A three-helix minibinder against a LURP-one-related protein

The target is a LURP-one-related family protein from the bacterium Aliicoccus persicus; the sequence shown may be one domain of it. The binder is a 72-residue minibinder.

Target sequence: MAHYRLKIRTAYNDRQVVLEDENGKLVGIVNNAEVDKCDKRNTYSFKNNDEDQIILALKTLRFWDLNVGKYYVITDDSTEMIKETPGQNLILFRAEGKIDGERFVAKETNDGHLKLLLDKQTICLIEERHGKSGAFIDMHEDIEEGSKLFAVCVLMYFMFKQYLRQSSELDHILDYRVDFN

Starting binder sequence: GYSKQEIKNILRHFLIMQDRSGEFKEQKTREALREFTRRNFRRFLEANGIELSEEEFEKNVEVLVGILEDKQ

In silico complex, binder last:
């Protein structure tokens, strides 16, 4: 596994999310992005040193979309989809789809980390940094830093974090409304 | 039937989806919000293979309407 750190860096009054390798070398930058008919609060781009940009975007859902989260993986020449599978993980975060024809799965582990699989092989583990200022990312050595798959693995962390934040906000409300009538 | 914890998990997931869409905020009356919630909750349950009795369904619709109204 190759080791990376996802960190927040301040420059010129701007907050920047950067991915560094274990030696502190800049690998890429995460930014918010805007995609038509996608939730801007859950749309991110990853830009590596080669200036290639990959976007992961949460589709804005309408009531007829069956209320299933859908994420678009957008490159210059393709758009692919990953979707949440809530019927299997009503308790834990899980999403799946195909990336270049291979089965991709992102799932929450029992200890609260994010595991990513390609064709049932673990390719990435993401562990929140102590103090909640970023993440440790372990990536399979065969995954190229400039690849779509690498970018999708990194960007899925943000979808997972937003899910966890939303879940945490609702737990107190639901405890009150369901347990105490 | 479902346990209280299972019900909370079902409602939590539904509410996350509603927060992502934001369409509930476009409902201008409580009656409109209720019909919107009933329709979307039924579709959510069907999509996830979850069966509730009519009594449980309507009870949880009212819980959801209360939460969504407060979030408007």
């Amino acid at each position: 596994m190759a080791h990376y750190r996802l960190k927040i860096r301040t420059a010129y009054n701007d907050r920047q999310v950067v991915l560094e390798d274990e030696n502190g070398k800049l690998v890429g930058i995460v930014n918010n992005a805007e995609v038509d008919k996608c939730d801007k609060r859950n749309t991110y781009s990853f830009k590596n040193n080669d200036e290639d940009q990959i976007i992961l975007a949460l589709k804005t859902l309408r009531f007829w979309d069956l209320n299933v989260g859908k994420y678009y993986v957008i490159t210059d020449d393709s758009t692919e989809m990953i979707k949440e599978t809530p019927g299997q993980n009503l308790i834990l975060f899980r999403a799946e789809g195909k990336i270049d024809g291979e089965r991709f799965v992102a799932k929450e582990t029992n200890d609260g980390h994010l595991k990513l699989l390609l064709d049932k092989q673990t390719i990435c583990l993401i562990e929140e940094r102590h103090g909640k200022s970023g993440a440790f990312i372990d990536m399979h050595e065969d995954i190229e830093e400039g690849s779509k798959l690498f970018a999708v693995c990194v960007l899925m962390y943000f979808m997972f974090k937003q899910y966890l934040r939303q879940s945490s906000e609702l737990d107190h409300i639901l405890d009150y409304r369901v347990d105490f009538n | 039937g479902y346990s209280k914890q299972e019900i909370k998990n079902i409602l939590r997931h539904f509410l996350i989806m509603q927060d992502r869409s934001g369409e509930f905020k476009e409902q201008k009356t409580r009656e409109a919000l209720r019909e919107f919630t009933r329709r979307n909750f039924r579709r959510f349950l069907e999509a996830n293979g979850i069966e509730l009795s009519e009594e449980e369904f309507e009870k949880n619709v009212e819980v959801l309407v209360g939460i969504l109204e407060d979030k408007q």

The site joins two kinds of surface. One is a helical stretch of the target from Y163 to R177, where the hydrophobic residues L170, I173 and L174 sit among the charged D171, D175 and R177. The other is made of strands and loops, including L58, L61, L66, N67 and E84. In the starting design, helix 1 of the binder makes most of the contacts, helix 2 lies near the target's N67 and P86, and helix 3 reaches I173 and R177. Every structure and every verdict below is a structure prediction model's view of the interface, not a laboratory result. Each variant is compared with the parent sequence, meaning the best design so far.

1. The first variant is R12F/H13I, two neighbors on helix 1. In the parent sequence, R12 forms a salt bridge with the target's D171, hydrogen-bonds to S167 and lies against L170 and L174; H13 contacts P86 and hydrogen-bonds to Y163. Relative to the parent sequence, R12F/H13I probably binds much worse, so the parent stays. The model gives no reliable placement for either new side chain. One likely factor is that isoleucine cannot replace the histidine's hydrogen bond.

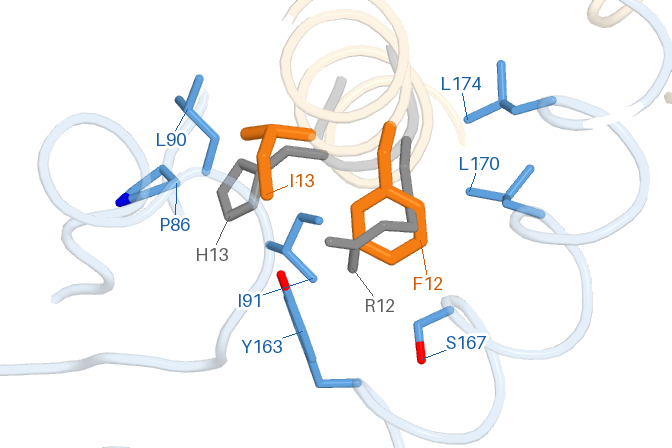
Close-up of R12F/H13I, with the old side chains in gray, the new ones in orange and target residues, including Y163, L170 and L174, in blue. These views use one predicted model apiece and draw its polar contacts as dashes; some don't hold up in repeat predictions, and the text doesn't count them.

2. The next variant is K4R/R20Q/D70A. On helix 1, K4 touches the target's V178 and hydrogen-bonds to the backbone of D179, while R20 lies on L58 and forms a salt bridge with E84. On helix 3, D70 pairs with R177. K4R/R20Q/D70A vs. the parent sequence: predicted to be much weaker, and not carried forward. No dependable pose emerges. R20Q and D70A each remove a charge that faces an opposite charge on the target, which probably costs binding; K4R keeps its charge.

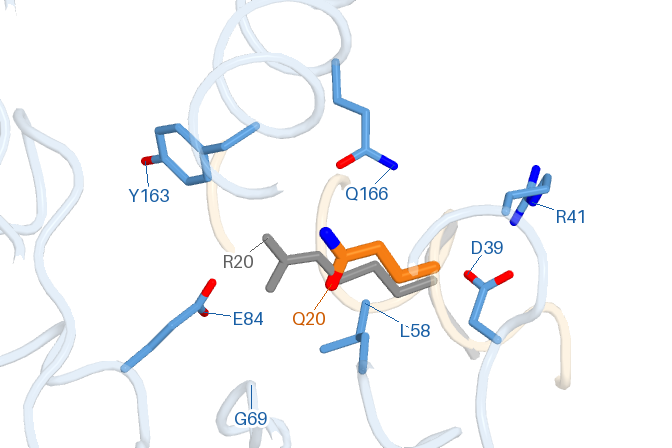
Close-up of R20Q, laid onto the earlier design's pose, with the target's L58, E84 and Q166 among the residues drawn.

3. Variant F14V/L15F changes two adjacent helix 1 residues. F14 makes only slight contact with the target's N67, whereas L15 rests against L170. F14V/L15F, compared with the parent sequence, is predicted to reduce affinity for the target strongly, and the parent is kept. The new contacts cannot be read with confidence. Phenylalanine is bulkier than leucine and may fit poorly beside L170, but the pair is not separated.

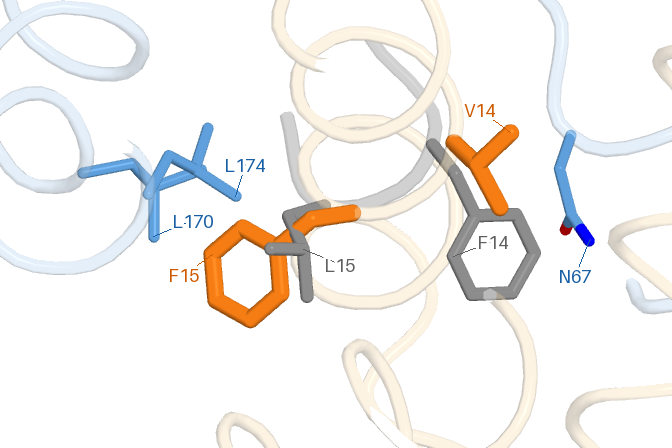
Close-up of F14V/L15F, with the target's N67, L170 and L174.

4. Variant L11T/M17R alters two hydrophobic positions of helix 1. L11 covers part of the target's L174, and M17 lies over N67 and V68. If the binder takes on L11T/M17R, its engagement with the target will likely be impaired, so neither substitution is kept. The model does not settle on a pose. Both replacements are more polar than the residues they replace, a plausible reason for the loss at hydrophobic contacts.

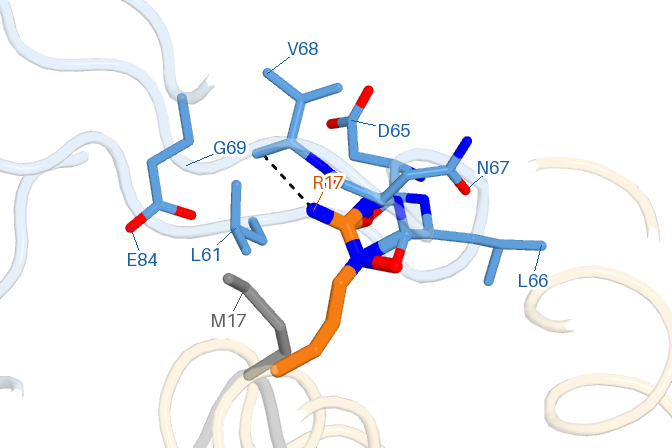
Close-up of M17R, with the target's L66, N67 and V68 among the residues drawn.

5. Variant D19I/R20Y falls near the end of helix 1. D19 hydrogen-bonds to the target's Q166; R20 contacts L58 and forms the salt bridge with E84. D19I/R20Y is predicted to weaken binding, and the parent sequence stands. The replacement contacts are unresolved. Isoleucine has no polar group to offer Q166, and tyrosine lacks the positive charge that faces E84; either loss, or both, may contribute.

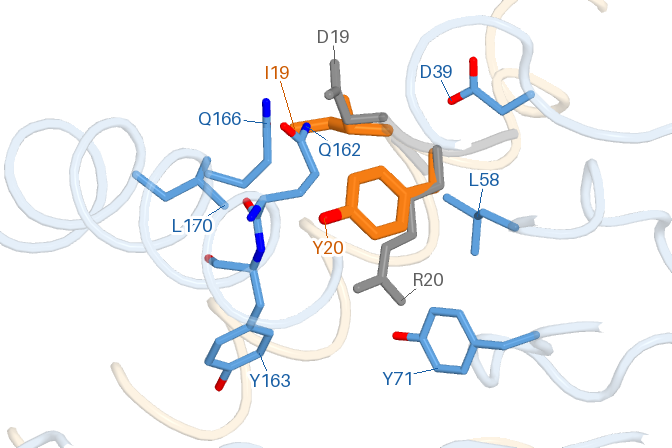
Close-up of D19I/R20Y, with the target's L58, Y163 and Q166 among the residues drawn.

6. Variant R12W/R43L/F44T spans two helices. R12 holds its salt bridge with the target's D171 and its contacts with S167, L170 and L174. On helix 2, R43 only brushes W64 and L66, while F44 lies against N67. Assessed computationally, the R12W/R43L/F44T binder underperforms the parent sequence by a wide predicted margin and is set aside. Its interface is not reliably modelled. Threonine lacks the aromatic surface of F44, which may matter, though three changes arrive together.

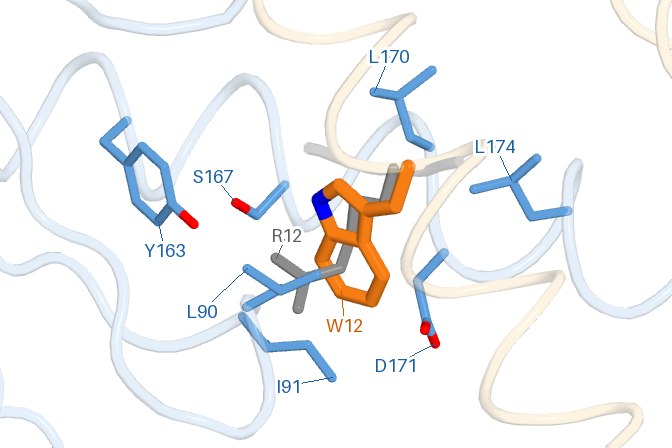
Close-up of R12W, with the target's S167, L170, D171 and L174 among the residues drawn.

7. Variant L11D/R20A returns to helix 1. L11 sits on the target's L174, and R20 joins a contact with L58 to a salt bridge with E84. Relative to the parent sequence, L11D/R20A probably binds much worse, and the parent is retained. No trustworthy contacts can be assigned. Aspartate brings a charge to a hydrophobic contact, while alanine removes one that has a partner; both changes look unfavorable, and their shares cannot be told apart.

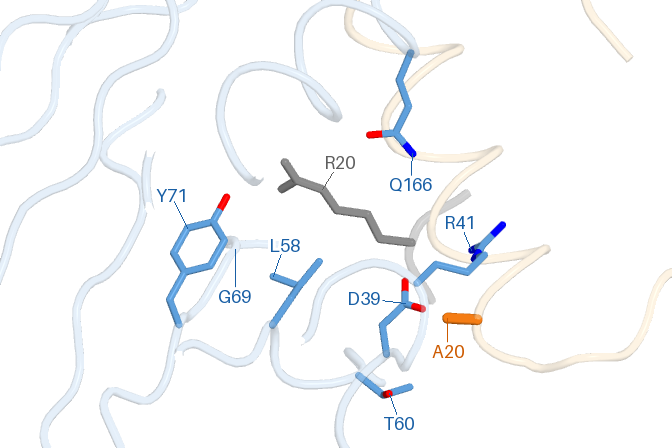
Close-up of R20A, laid onto the earlier design's pose, with the target's L58, Y71 and Q166 among the residues drawn.

8. Variant L15K/R43K/F44D combines one helix 1 position with two on helix 2. L15 covers the target's L170, R43 grazes W64 and L66, and F44 contacts N67. L15K/R43K/F44D vs. the parent sequence: predicted to be much weaker, so all three substitutions are dropped. The variant's pose remains uncertain. Lysine at 15 and aspartate at 44 put charges where hydrophobic side chains had been, a likely burden; R43K preserves the charge.

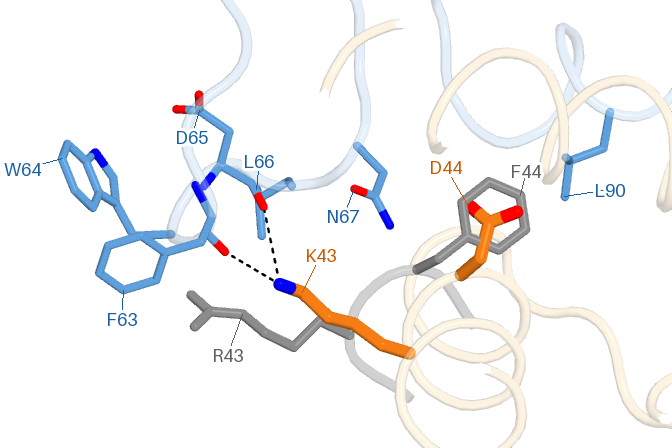
Close-up of R43K/F44D, with the target's W64, L66 and N67 among the residues drawn.

9. Variant L11V/M17W keeps both positions hydrophobic. L11 touches the target's L174, and M17 touches N67 and V68. L11V/M17W, compared with the parent sequence, is predicted to reduce affinity for the target strongly, and the parent is unchanged. The model again offers no firm placement. Valine is smaller than leucine and tryptophan much larger than methionine, so a mismatch in size is a reasonable inference, without showing which position matters more.

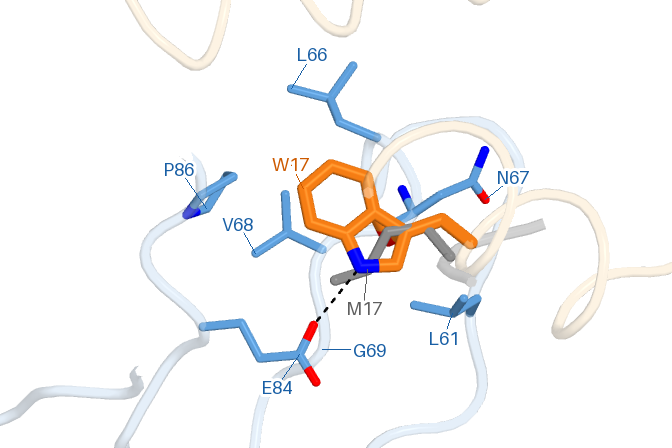
Close-up of M17W, with the target's L66, N67 and V68 among the residues drawn.

10. Variant R12L/R43F replaces two arginines. R12 has its salt bridge with the target's D171, its hydrogen bond to S167 and its contacts with L170 and L174; R43 makes only light contact with W64 and L66. If the binder takes on R12L/R43F, its engagement with the target will likely be enhanced, and both substitutions are carried forward. L12 now lies against L170, D171 and L174, and F43 against L66. K8 gains a salt bridge with D171 while losing the one with D179. The added hydrophobic contact probably outweighs the lost polar ones.

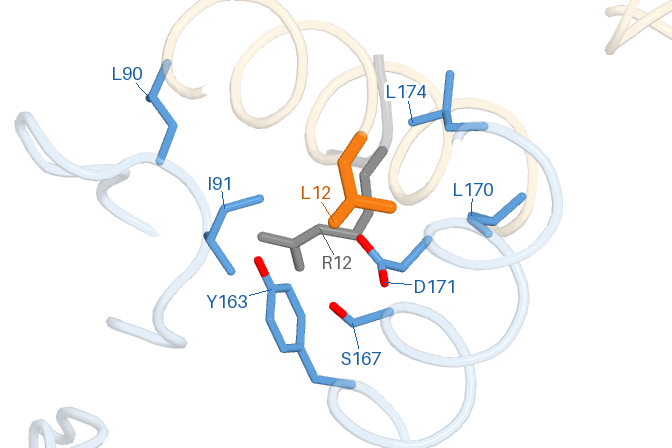
Close-up of R12L, with the target's L170, D171 and L174 among the residues drawn.

11. Variant E23D/I67F/D70R touches a loop and helix 3. E23 forms a salt bridge with the target's R62 and hydrogen-bonds to the backbone of F63. I67 lies on I173, L174 and R177, and D70 pairs with R177. E23D/I67F/D70R is predicted to weaken binding severely, so the parent sequence remains. Its contacts are not dependable. D70R sets a positive charge near the target's positive R177, a probable source of repulsion, though the other two changes may also contribute.

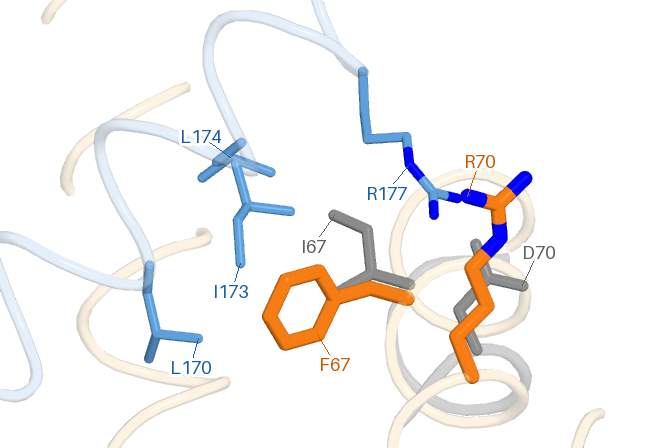
Close-up of I67F/D70R, with the target's L170, I173, L174 and R177.

12. Variant K8R/G66P pairs helix 1 with helix 3. K8 forms salt bridges with the target's D171 and D175 and contacts F180; the backbone of G66 hydrogen-bonds to R177. Assessed computationally, the K8R/G66P binder is predicted to underperform the parent sequence, which is kept. R8 retains all of K8's contacts and adds a hydrogen bond to the backbone of D171. P66, however, barely meets R177, and I67 loses L174. The lost hydrogen bond is the likelier cause, since proline restricts the backbone.

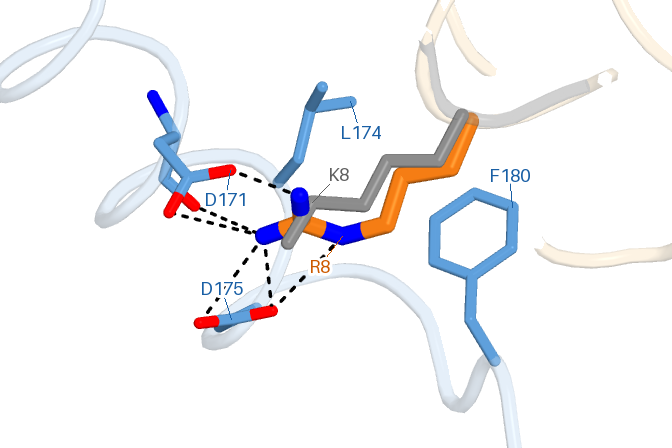
Close-up of K8R, with the target's D171, L174, D175 and F180.

13. Variant H13D/D19N changes two polar residues of helix 1. H13 contacts the target's P86 and L90 and hydrogen-bonds to the backbone of L90; D19 hydrogen-bonds to Q166. Relative to the parent sequence, H13D/D19N probably binds much better, and it becomes the new parent. D13 hydrogen-bonds to N67, while N19 keeps Q166 and adds a hydrogen bond from its backbone to R41. Nearby, R20 also hydrogen-bonds to N67, and M17 reaches L66. More polar contact around N67 is a plausible reason, with credit shared by the pair.

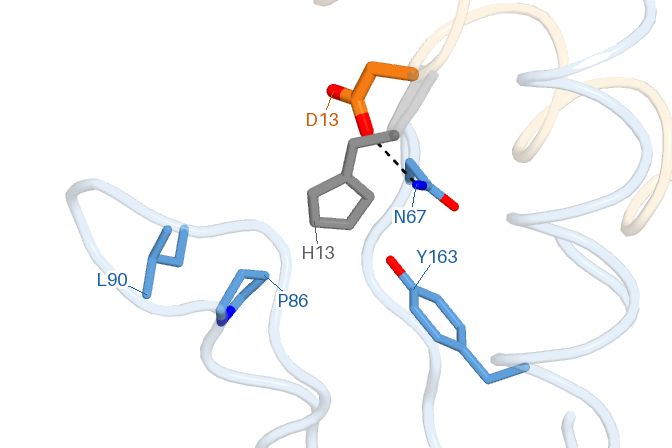
Close-up of H13D, with the target's N67, P86, L90 and Y163.

14. Variant L15Y/K71R involves two residues that meet the same target side chain. L15 lies on the target's L170 and L174, and K71 on L170. L15Y/K71R vs. the parent sequence: predicted to be much weaker, and neither substitution is retained. The modelled pose is too uncertain to read. Tyrosine is larger and more polar than leucine, which may suit this hydrophobic pair badly; K71R keeps the positive charge, but its effect is not isolated.

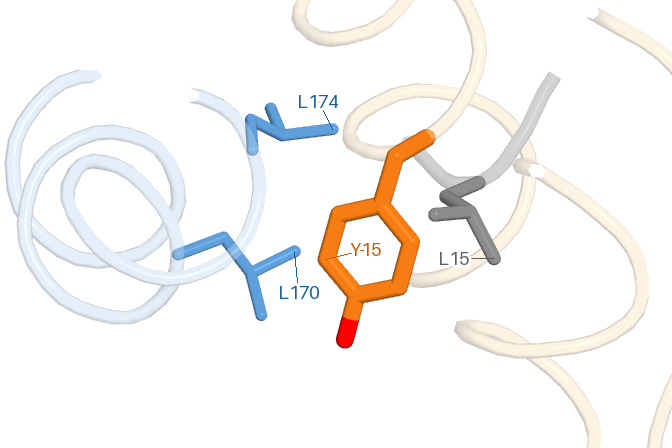
Close-up of L15Y, with the target's L170 and L174.

15. Variant I16M/F44Y makes two modest exchanges. I16, on helix 1, contacts the target's N67, S167 and L170; F44, on helix 2, rests on L66. I16M/F44Y, compared with the parent sequence, is predicted to enhance affinity for the target, and both substitutions are kept. M16 now meets Y163, Q166, S167 and L170, giving up N67, whereas Y44 touches L66 only lightly. Methionine's longer, flexible side chain may explain the wider contact, although F44Y is not tested alone.

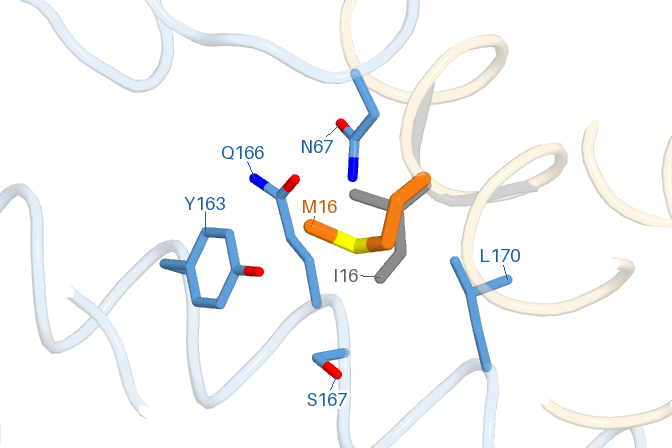
Close-up of I16M, with the target's N67, Y163, Q166, S167 and L170.

16. Variant I10F/N48Y/E69R has one substitution on each helix. I10 and E69 have no lasting contact with the target, and N48 only skims L66. If the binder takes on I10F/N48Y/E69R, its engagement with the target will likely be enhanced, and all three substitutions join the parent. Y48 now lies firmly on L66, as does Y44; D13 gains L90, and the backbone of R20 hydrogen-bonds to that of L61. Y48's aromatic surface is a probable contributor, while F10 and R69 still touch nothing steadily.

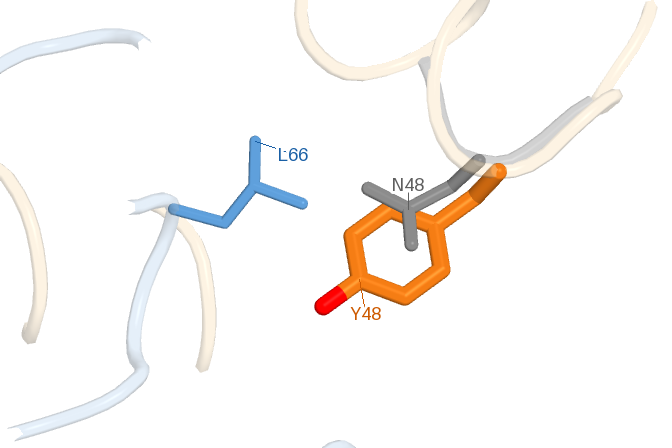
Close-up of N48Y, with the target's L66.

17. Variant L12V/R20S trims two helix 1 side chains. L12 contacts the target's L90, L170, D171 and L174. R20 forms the salt bridge with E84, hydrogen-bonds to N67 and Y71, and lies on L61 and Y163. L12V/R20S is predicted to weaken binding severely, leaving the parent sequence in place. The new contacts are not resolved. Serine has neither the length nor the charge of arginine, a likely loss, and valine offers less hydrophobic surface than leucine.

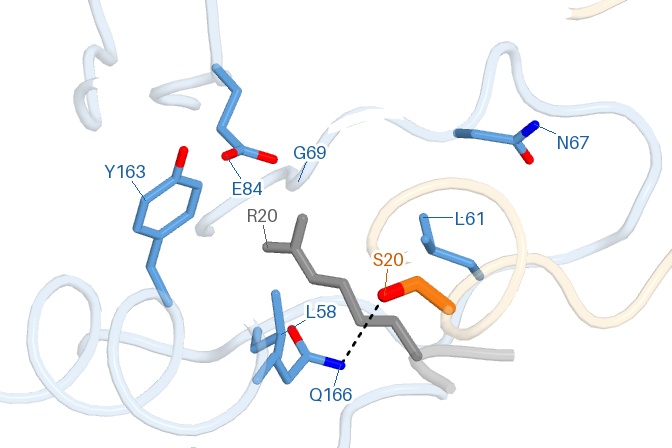
Close-up of R20S, with the target's L61, N67, E84 and Q166 among the residues drawn.

18. Variant M16E/A47R introduces charge on two helices. M16 contacts the target's Y163, Q166, S167 and L170, and A47, on helix 2, sits against L66. Assessed computationally, the M16E/A47R binder underperforms the parent sequence by a wide predicted margin and is not adopted. Neither new side chain has a reliable placement. Both substitutions put a charged group where an uncharged one met hydrophobic target surface, which probably disfavors the interface.

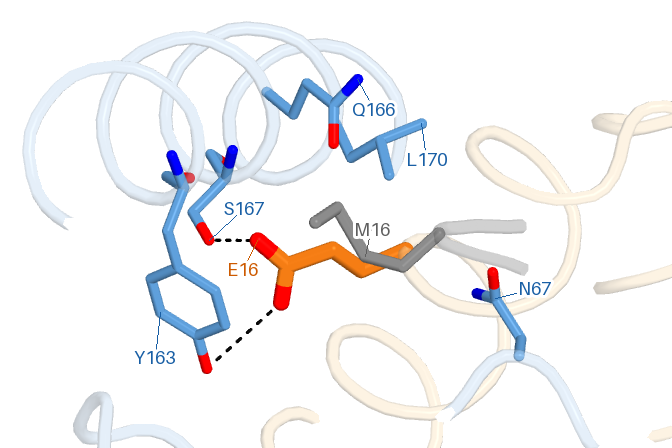
Close-up of M16E, with the target's Y163, Q166, S167 and L170 among the residues drawn.

The best design overall is the parent left by I10F/N48Y/E69R. It carries I10F, R12L, H13D, I16M, D19N, R43F, F44Y, N48Y and E69R, and is predicted to bind far better than the starting sequence.

Final binder sequence: GYSKQEIKNFLLDFLMMQNRSGEFKEQKTREALREFTRRNFRFYLEAYGIELSEEEFEKNVEVLVGILRDKQ

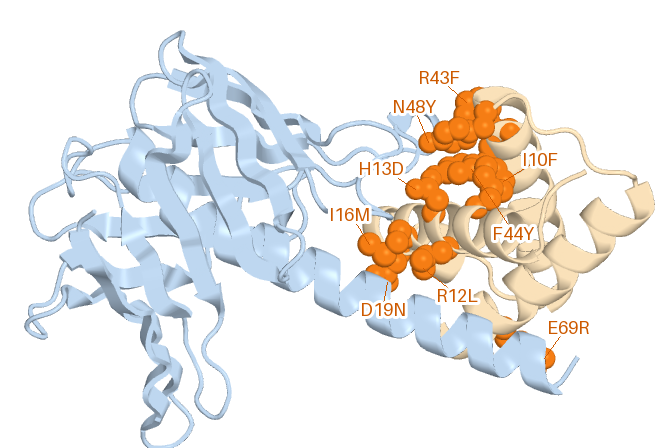
The whole final complex, with the target in pale blue, the binder in pale orange and the side chains that differ from the start as orange spheres.

What this target wants from a binder, as far as the predictions go, is a first helix with a hydrophobic stripe and polar residues placed beside it. The predictions favor leucine at 11, 12 and 15 against the target's L170 and L174, and methionine at 16 and 17. Polar, charged, smaller or bulkier replacements at these positions all accompany predicted losses, but always with another substitution alongside, so no single position is proven decisive.

Polar contacts also need matching partners. Aspartate at 13 and asparagine at 19 suit N67 and Q166. Arginine at 20 faces E84, and all four replacements tried there fall in weaker variants. Lysine at 8 pairs with D171 and D175, and aspartate at 70 pairs with R177; removing or reversing that last charge goes with a predicted loss.

On helix 2, the predictions favor aromatic residues at 43, 44 and 48 around L66, with small alanine at 47. On helix 3, isoleucine at 67 and glycine at 66 are best left alone. The things to avoid are charges set against L66, L170 or L174, a positive charge facing R177, and the loss of arginine 20. Because every variant combines substitutions, these are leanings to test one at a time.